Mutating an antibody Fv against plastocyanin

The target was plastocyanin from Sulfitobacter: MLSKFFLRAATTAAALTCIAGSASAETYRIIMLDYTFFPEISFVQPGDVVIFDNASGQSRDIKADDESWEVRDIGAGTEKSLTIVEGMPNKFISVVPSAGDPAADENGNIQVVGTLNFSVQN

The starting VH and VL, each numbered sequentially, were: VH: QVQLQQSGAELVKPGASVKLSCKASGYLFTHSSMQWVKQRPGQGLEWIGEIYPYWRETNYNQKFKGKATLTVDTSSSTAYMQLSSLTSEDSAVYYCANLRSKRNYWGQGTTLTVSS VL: DVVMTQTPLSLPVSLGDQASISCRSSQSLLNNEGYNGLHWYLQKPGQSPKLLIYKVSNRYSGVPDRFSGSGSGTDFTLKISRVEAEDLGVYFCSQDVQRPYTFGGGTKLEIK

Co-folded model of the target and the binder:
């Protein structure tokens, strides 16, 4: 299962190297599991591409903690990419319905949190 | 400070087309949706559709398919809406907006008058 | 499409009165991701709509605490505990759960 998603990421990275004529850009994959991101922390800089790879069983959304950006309608078993740009906040969230789970909030949801760590600009 | 600056009022004849613009600043233009909303006098608000500038992904209200076309120019942080085959029913104020949940950014509105 | 029905269409009040506005949706506004996408806007003459309440009950930044939202599923209420002159205008509920996003028909809050 995970190996299929890694192969798609490698194909995407090759396309990006053809576009980046002036600066080195990296591609990072973040796997969206039911209740976590793998990895939870991604070390990135402006110009890098992140692939949000939905390995859960249902369509998912990603939004910045402050809601300044989003990636919506990531279908089950699909992926969407996003270029990292200046001004993006450190944290992003996917909200998962989990009524009855002790970790769920007052609305019956778990907030799955991921982190963008800006190694060059920090 | 988020700003959505819309193009000026338009007076056009039936059957023509018009392209309205919305220039954004103060937020990540390519990384969240831009929506368009119609408001006729004495009628409520109607959602026309949205565009996600990064993927140029559009979602239209079925009522406006074939009427409205949404595009973007990411280099200038500008969204556009083209309205075609204009009739008097298209006379309204049109807003661009970046909305969802607590996002609350509206342009000032562009008045379109379709008059024979 | 999700139909949003507001009542009343016009709400005459005296300053200092309590006001209550109802919004009913034709479908539940709580989706399978736990998103409760019912919002309230105020539009004053010549202005764009302004967000008052998002996700049923959360006051937007700078909105006075005399505004409160409540409800669940398909039935929602906006309350103003003491109406002030700056509160006059047209109130809209909205949903952003299911495309096309839709708005209520509006409630005009006006002086008796």

Every structure and binding outcome described here was computed, and none was measured.

When VH H31F/S32G was introduced, the predicted complex was far weaker than the starting one. VH H31 had rested against target W69, L82, V85 and M88 and hydrogen-bonded to the backbones of target E70 and T83, while VH S32 only grazed target S68 and E70. The variant could not be placed reliably. Phenylalanine lacks histidine's polar nitrogens and glycine loosens a loop, so either could have been responsible.

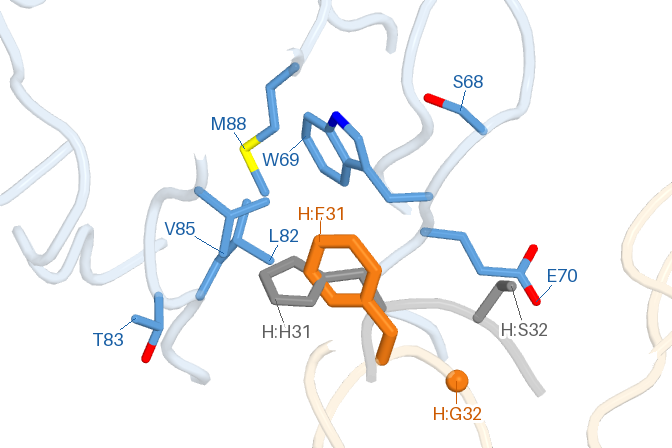
VH H31F/S32G near target W69, T83 and M88, with old side chains gray, new ones orange and target residues blue. In every panel, a dashed line is a polar contact in that particular model; some don't hold up in repeat predictions, and the text doesn't count them.

VL N32R/V97A was modeled next, and it appeared to enhance binding. VL N32 had only brushed target P97, whereas arginine formed salt bridges with target D61 and D73 and a hydrogen bond to target S59. Its neighbor VL E33 gained a salt bridge with target K63. VL position 97 made no lasting contact before or after, so charge pairing was the likelier explanation, although the mutations were not separated. Both were carried forward.

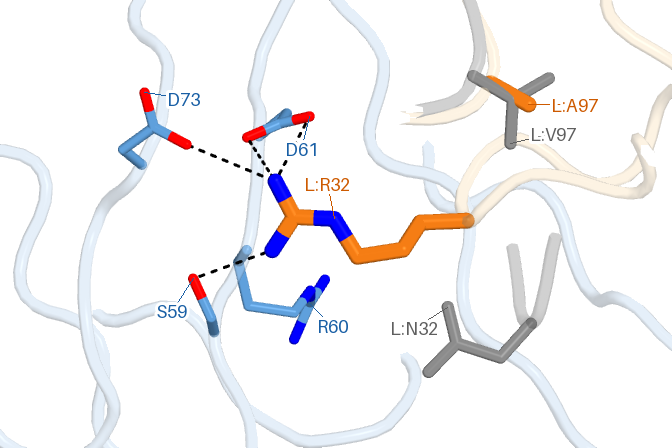
VL N32R/V97A near target S59, D61 and D73, with the old binder laid onto the new pose.

Predicted binding for VH H31E with VL Y35F was far lower than for the best design so far, and no dependable pose emerged. VL Y35 had made no steady contact. Glutamate at VH 31 would have brought a charge among target W69, L82, V85 and M88, a plausible penalty on so nonpolar a patch.

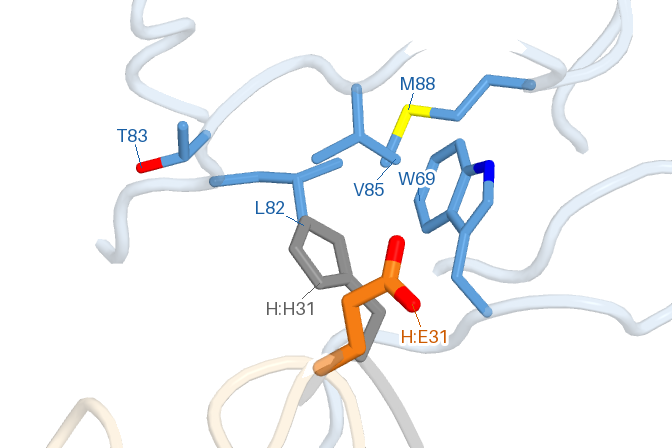
VH H31E beside target W69, L82, V85 and M88.

VH L28S/E57A/R103L made computed binding much weaker. The leucine had lain against target W69 and V85, the glutamate had paired with target K80, and the arginine had hydrogen-bonded to the backbone of target E67. With all three VH loops altered and no trustworthy structure, the loss could not be assigned to one mutation.

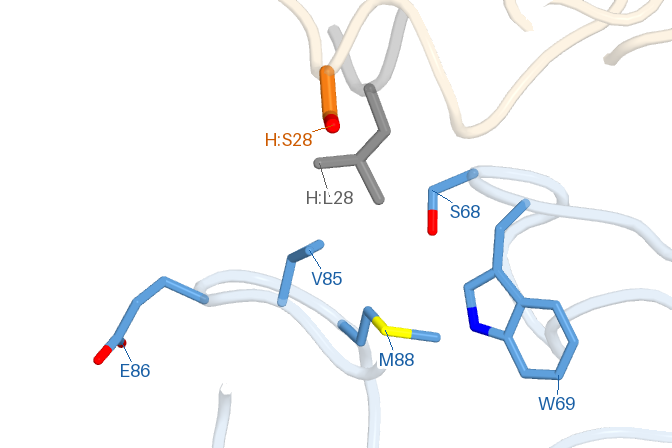
VH L28S near target W69, V85 and M88, with the variant laid onto the earlier design's pose.

The prediction for VH Y54R was that it greatly weakened binding. Tyrosine had covered target S81, L82 and T83, hydrogen-bonding to both the backbone and side chain of that threonine. The variant had no convincing placement, suggesting that a flexible, charged side chain could not replace the ring and its hydroxyl along this strand.

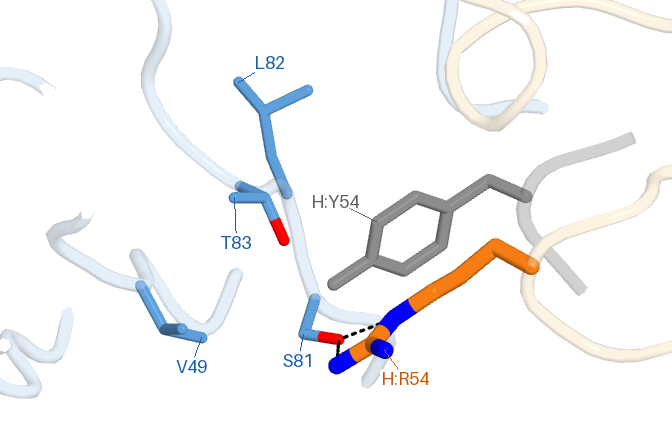
VH Y54R beside target S81, L82 and T83.

VH R103Q was a predicted improvement on the best design so far. Arginine had hydrogen-bonded to the backbone of target E67; glutamine lay against that residue and bonded to the backbone of target D66. VH R100 and S101 also gained hydrogen bonds to target E67, and VH R100 no longer crowded the like-charged target R72. The shorter side chain may have helped the VH loop settle against this acidic stretch, despite giving up a positive charge. The mutation was kept.

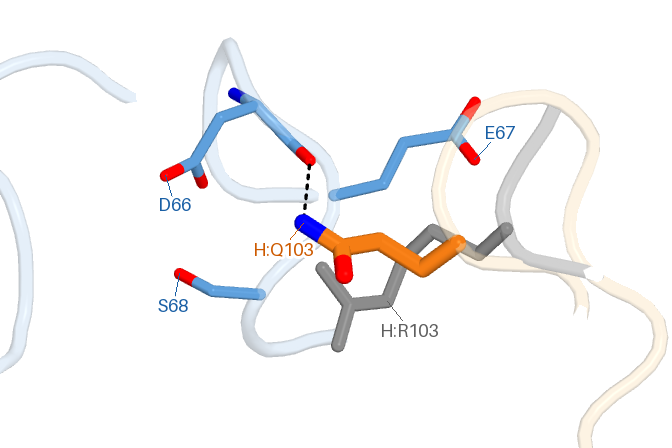
VH R103Q beside target D66, E67 and S68.

When VH S33Y was introduced, the modeled complex was weaker. Serine had made a backbone hydrogen bond to target E70, which tyrosine exchanged for packing against target E70 and R72. Meanwhile, VH E50 lost its salt bridge with target R72, and VH R100 again approached that positive charge. These changes may have outweighed the added packing.

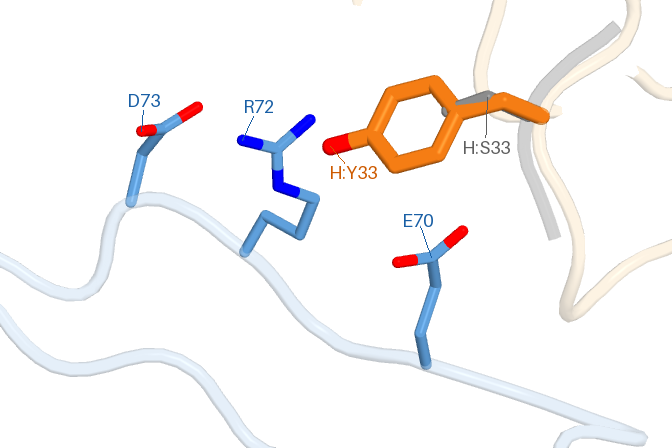
VH S33Y beside target E70, R72 and D73.

VH S33Y/R56G was modeled, and it appeared to impair binding. Tyrosine again lay against target E70 and R72 without the backbone hydrogen bond, and VH position 56 had no steady contact in either form. As in the preceding variant, VH W55 lost touch with target L82, hinting that the added ring disturbed its neighbors.

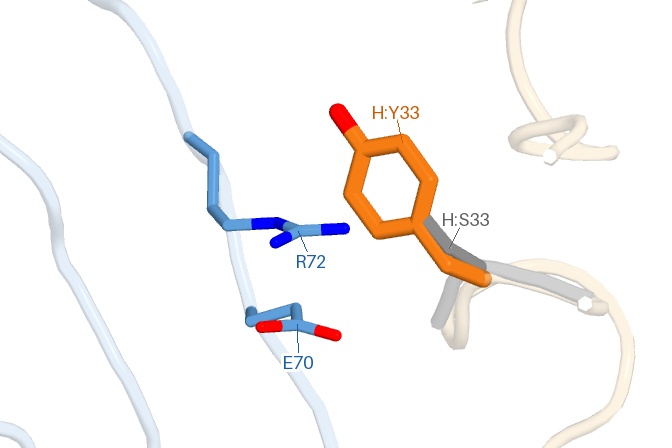
VH S33Y beside target E70 and R72.

Predicted binding for VH S33W/W55N/R56G was higher than for the best design so far. Tryptophan at VH 33 packed against target E70 and R72 while keeping the backbone hydrogen bond that tyrosine had lost. Asparagine at VH 55 gave up contacts with target V71, K80, S81 and L82, and VH position 56 remained unengaged. VH Y54 picked up contact with target S81, and VH S32 bonded to the backbone of target S68. Removing one bulky ring may have helped accommodate another, but this variant could not apportion the credit. All three mutations were carried forward.

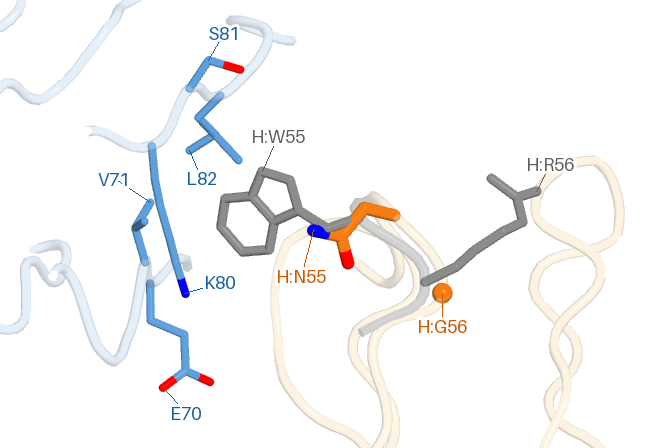
VH W55N/R56G near target V71, K80, S81 and L82.

VH S32N/R100S with VL Y101F made predicted binding much weaker. The local changes looked modest: VH N32 still bonded to the backbone of target S68, VH S100 hydrogen-bonded to target E67 without arginine's packing, and VL F101 lost only a glancing contact with target R72. However, VH H31 lost its bond to the backbone of target T83 and its contact with target V85, so some of the damage may have been indirect.

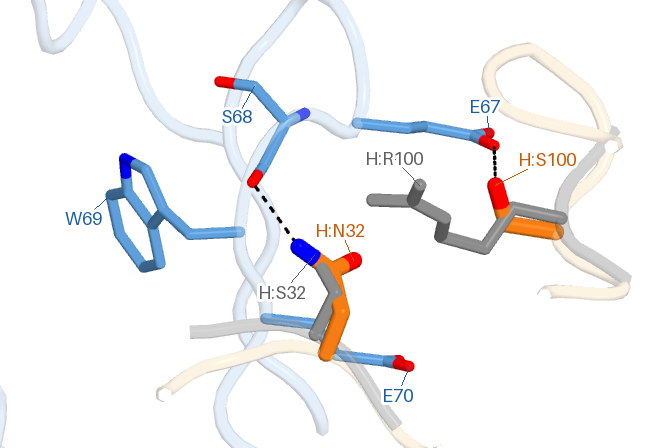
VH S32N/R100S beside target E67, S68, W69 and E70.

VH H31F with VL E33N was predicted to weaken binding greatly. Phenylalanine kept histidine's nonpolar contacts and the backbone pairing with target E70, but not the hydrogen bond to the backbone of target T83. VL N33 bonded to target D61, relieving a repulsion, but gave up the salt bridge with target K63 and contact with target V95. Either mutation could have been costly, and preserving the packing at VH 31 was evidently not enough.

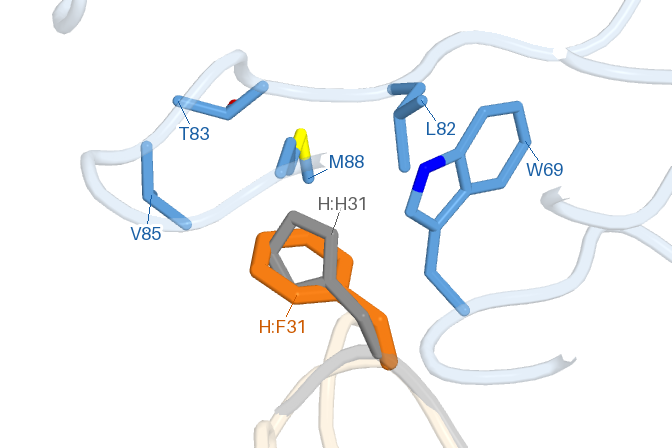
VH H31F beside target W69, L82, T83, V85 and M88.

VH L28Y/S101R with VL Y35S was a large computed step back from the best design so far. VH Y28 gained hydrogen bonds to the backbones of target G87 and M88 but left target W69, and VH H31 lost its packing against target W69, V85 and M88. VH R101 brought a positive charge near target K63, while VL S35 lost tyrosine's contacts with target V95, N107 and N109. Crowding, repulsion and lost surface could all have contributed.

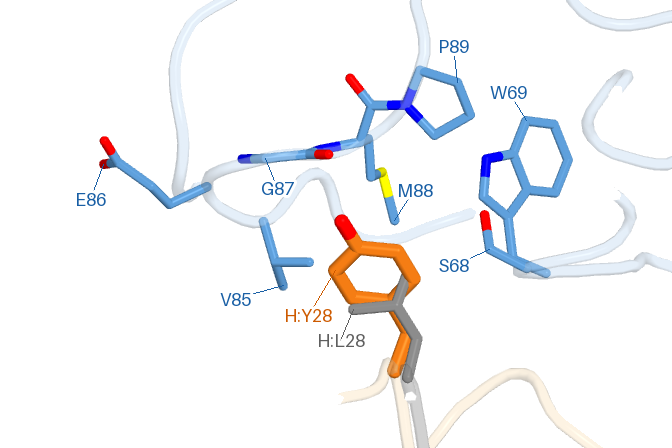
VH L28Y beside target W69, V85, G87 and M88.

When VH L28M and VL Y35R/Y101L were introduced, the predicted complex was weaker. Methionine retained all of leucine's contacts and added target G87. VL R35 touched target N107 but no longer V95 or N109, and VL L101 lost the faint contact with target R72. The VL mutations therefore seemed the likelier cause, though neither was tested alone.

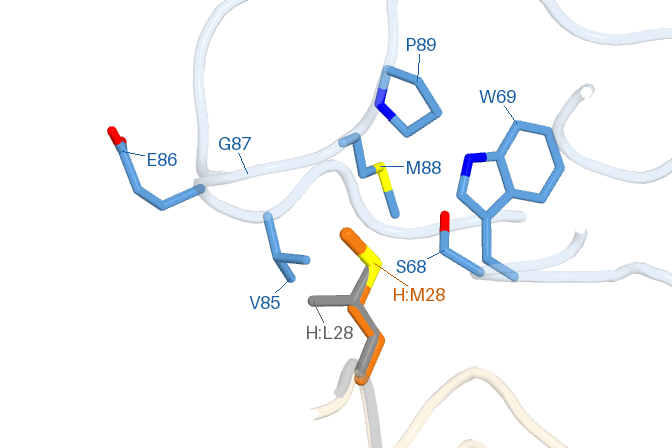
VH L28M beside target S68, W69, V85, G87 and M88.

The reversion VH W33S was modeled alone, and it appeared to impair binding. Serine kept the backbone hydrogen bond and added hydrogen bonds to target E70 and R72, but lost the ring's packing against both. This isolated a contribution from tryptophan in this background. Long charged side chains also offer nonpolar surface, and covering it seemed worth more than the extra bonds, provided the backbone bond survived.

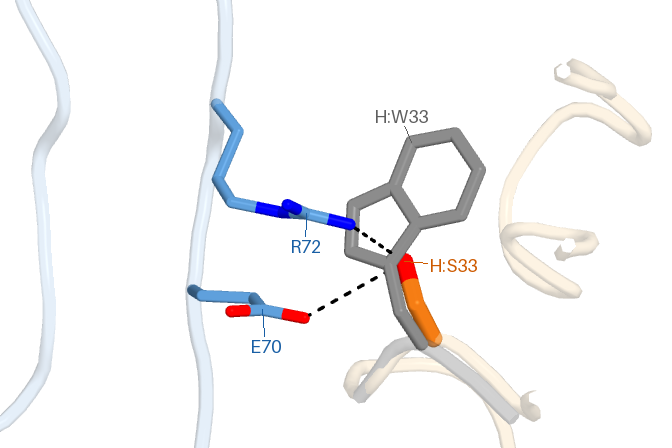
VH W33S beside target E70 and R72.

Predicted binding for VH S32Y was far lower than for the best design so far. Serine had hydrogen-bonded to the backbone of target S68, and the variant yielded no reliable pose. A large ring may not have fitted here. Since variants carrying glycine or asparagine also fared badly, albeit with other mutations, both serine's size and its hydroxyl may have mattered.

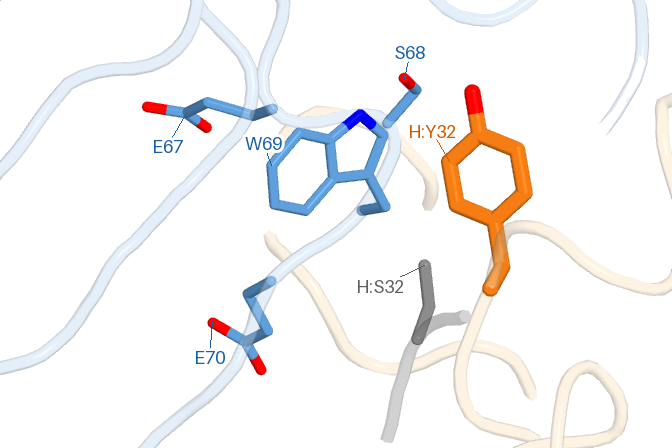
VH S32Y beside target E67, S68, W69 and E70.

The best design overall combined VH S33W/W55N/R56G/R103Q with VL N32R/V97A. Its interface was modeled with confidence, and it was predicted to bind far better than the starting design.

Its sequences were: VH: QVQLQQSGAELVKPGASVKLSCKASGYLFTHSWMQWVKQRPGQGLEWIGEIYPYNGETNYNQKFKGKATLTVDTSSSTAYMQLSSLTSEDSAVYYCANLRSKQNYWGQGTTLTVSS VL: DVVMTQTPLSLPVSLGDQASISCRSSQSLLNREGYNGLHWYLQKPGQSPKLLIYKVSNRYSGVPDRFSGSGSGTDFTLKISRVEAEDLGVYFCSQDAQRPYTFGGGTKLEIK

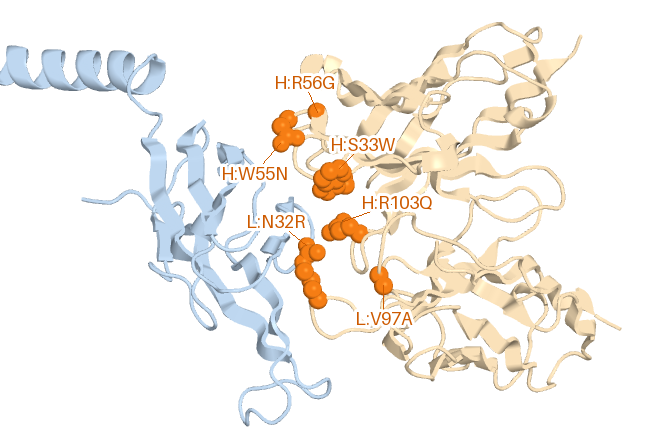
The whole final complex, with the target pale blue, the binder pale orange and side chains that differ from the start as orange spheres.

Taken together, the predictions favored a binder that covered the nonpolar patch of target W69, L82, V85 and M88 with an aliphatic side chain at VH 28 and histidine at VH 31, supported by a small serine at VH 32 and a tyrosine at VH 54 bonded to target T83. They favored tryptophan at VH 33 over target E70 and R72, in the company of VH N55 and G56, and glutamine at VH 103 to join VH residues 100 to 102 in hydrogen bonding along target D65 to E67. Around these lay complementary charges: VL R32 with target D61 and D73, VL R99 with target D73, VL E33 with target K63, VH E50 with target R72, and VH E57 with target K80. The ring of VL Y35 covered target V95, N107 and N109.

The clearest things to avoid, each predicted to weaken binding alone, were arginine at VH 54, tyrosine at VH 32 or 33, and a return to serine at VH 33. Replacing VH H31, VH L28 or VL Y35 was also consistently disfavored, but that evidence came only from variants with several mutations.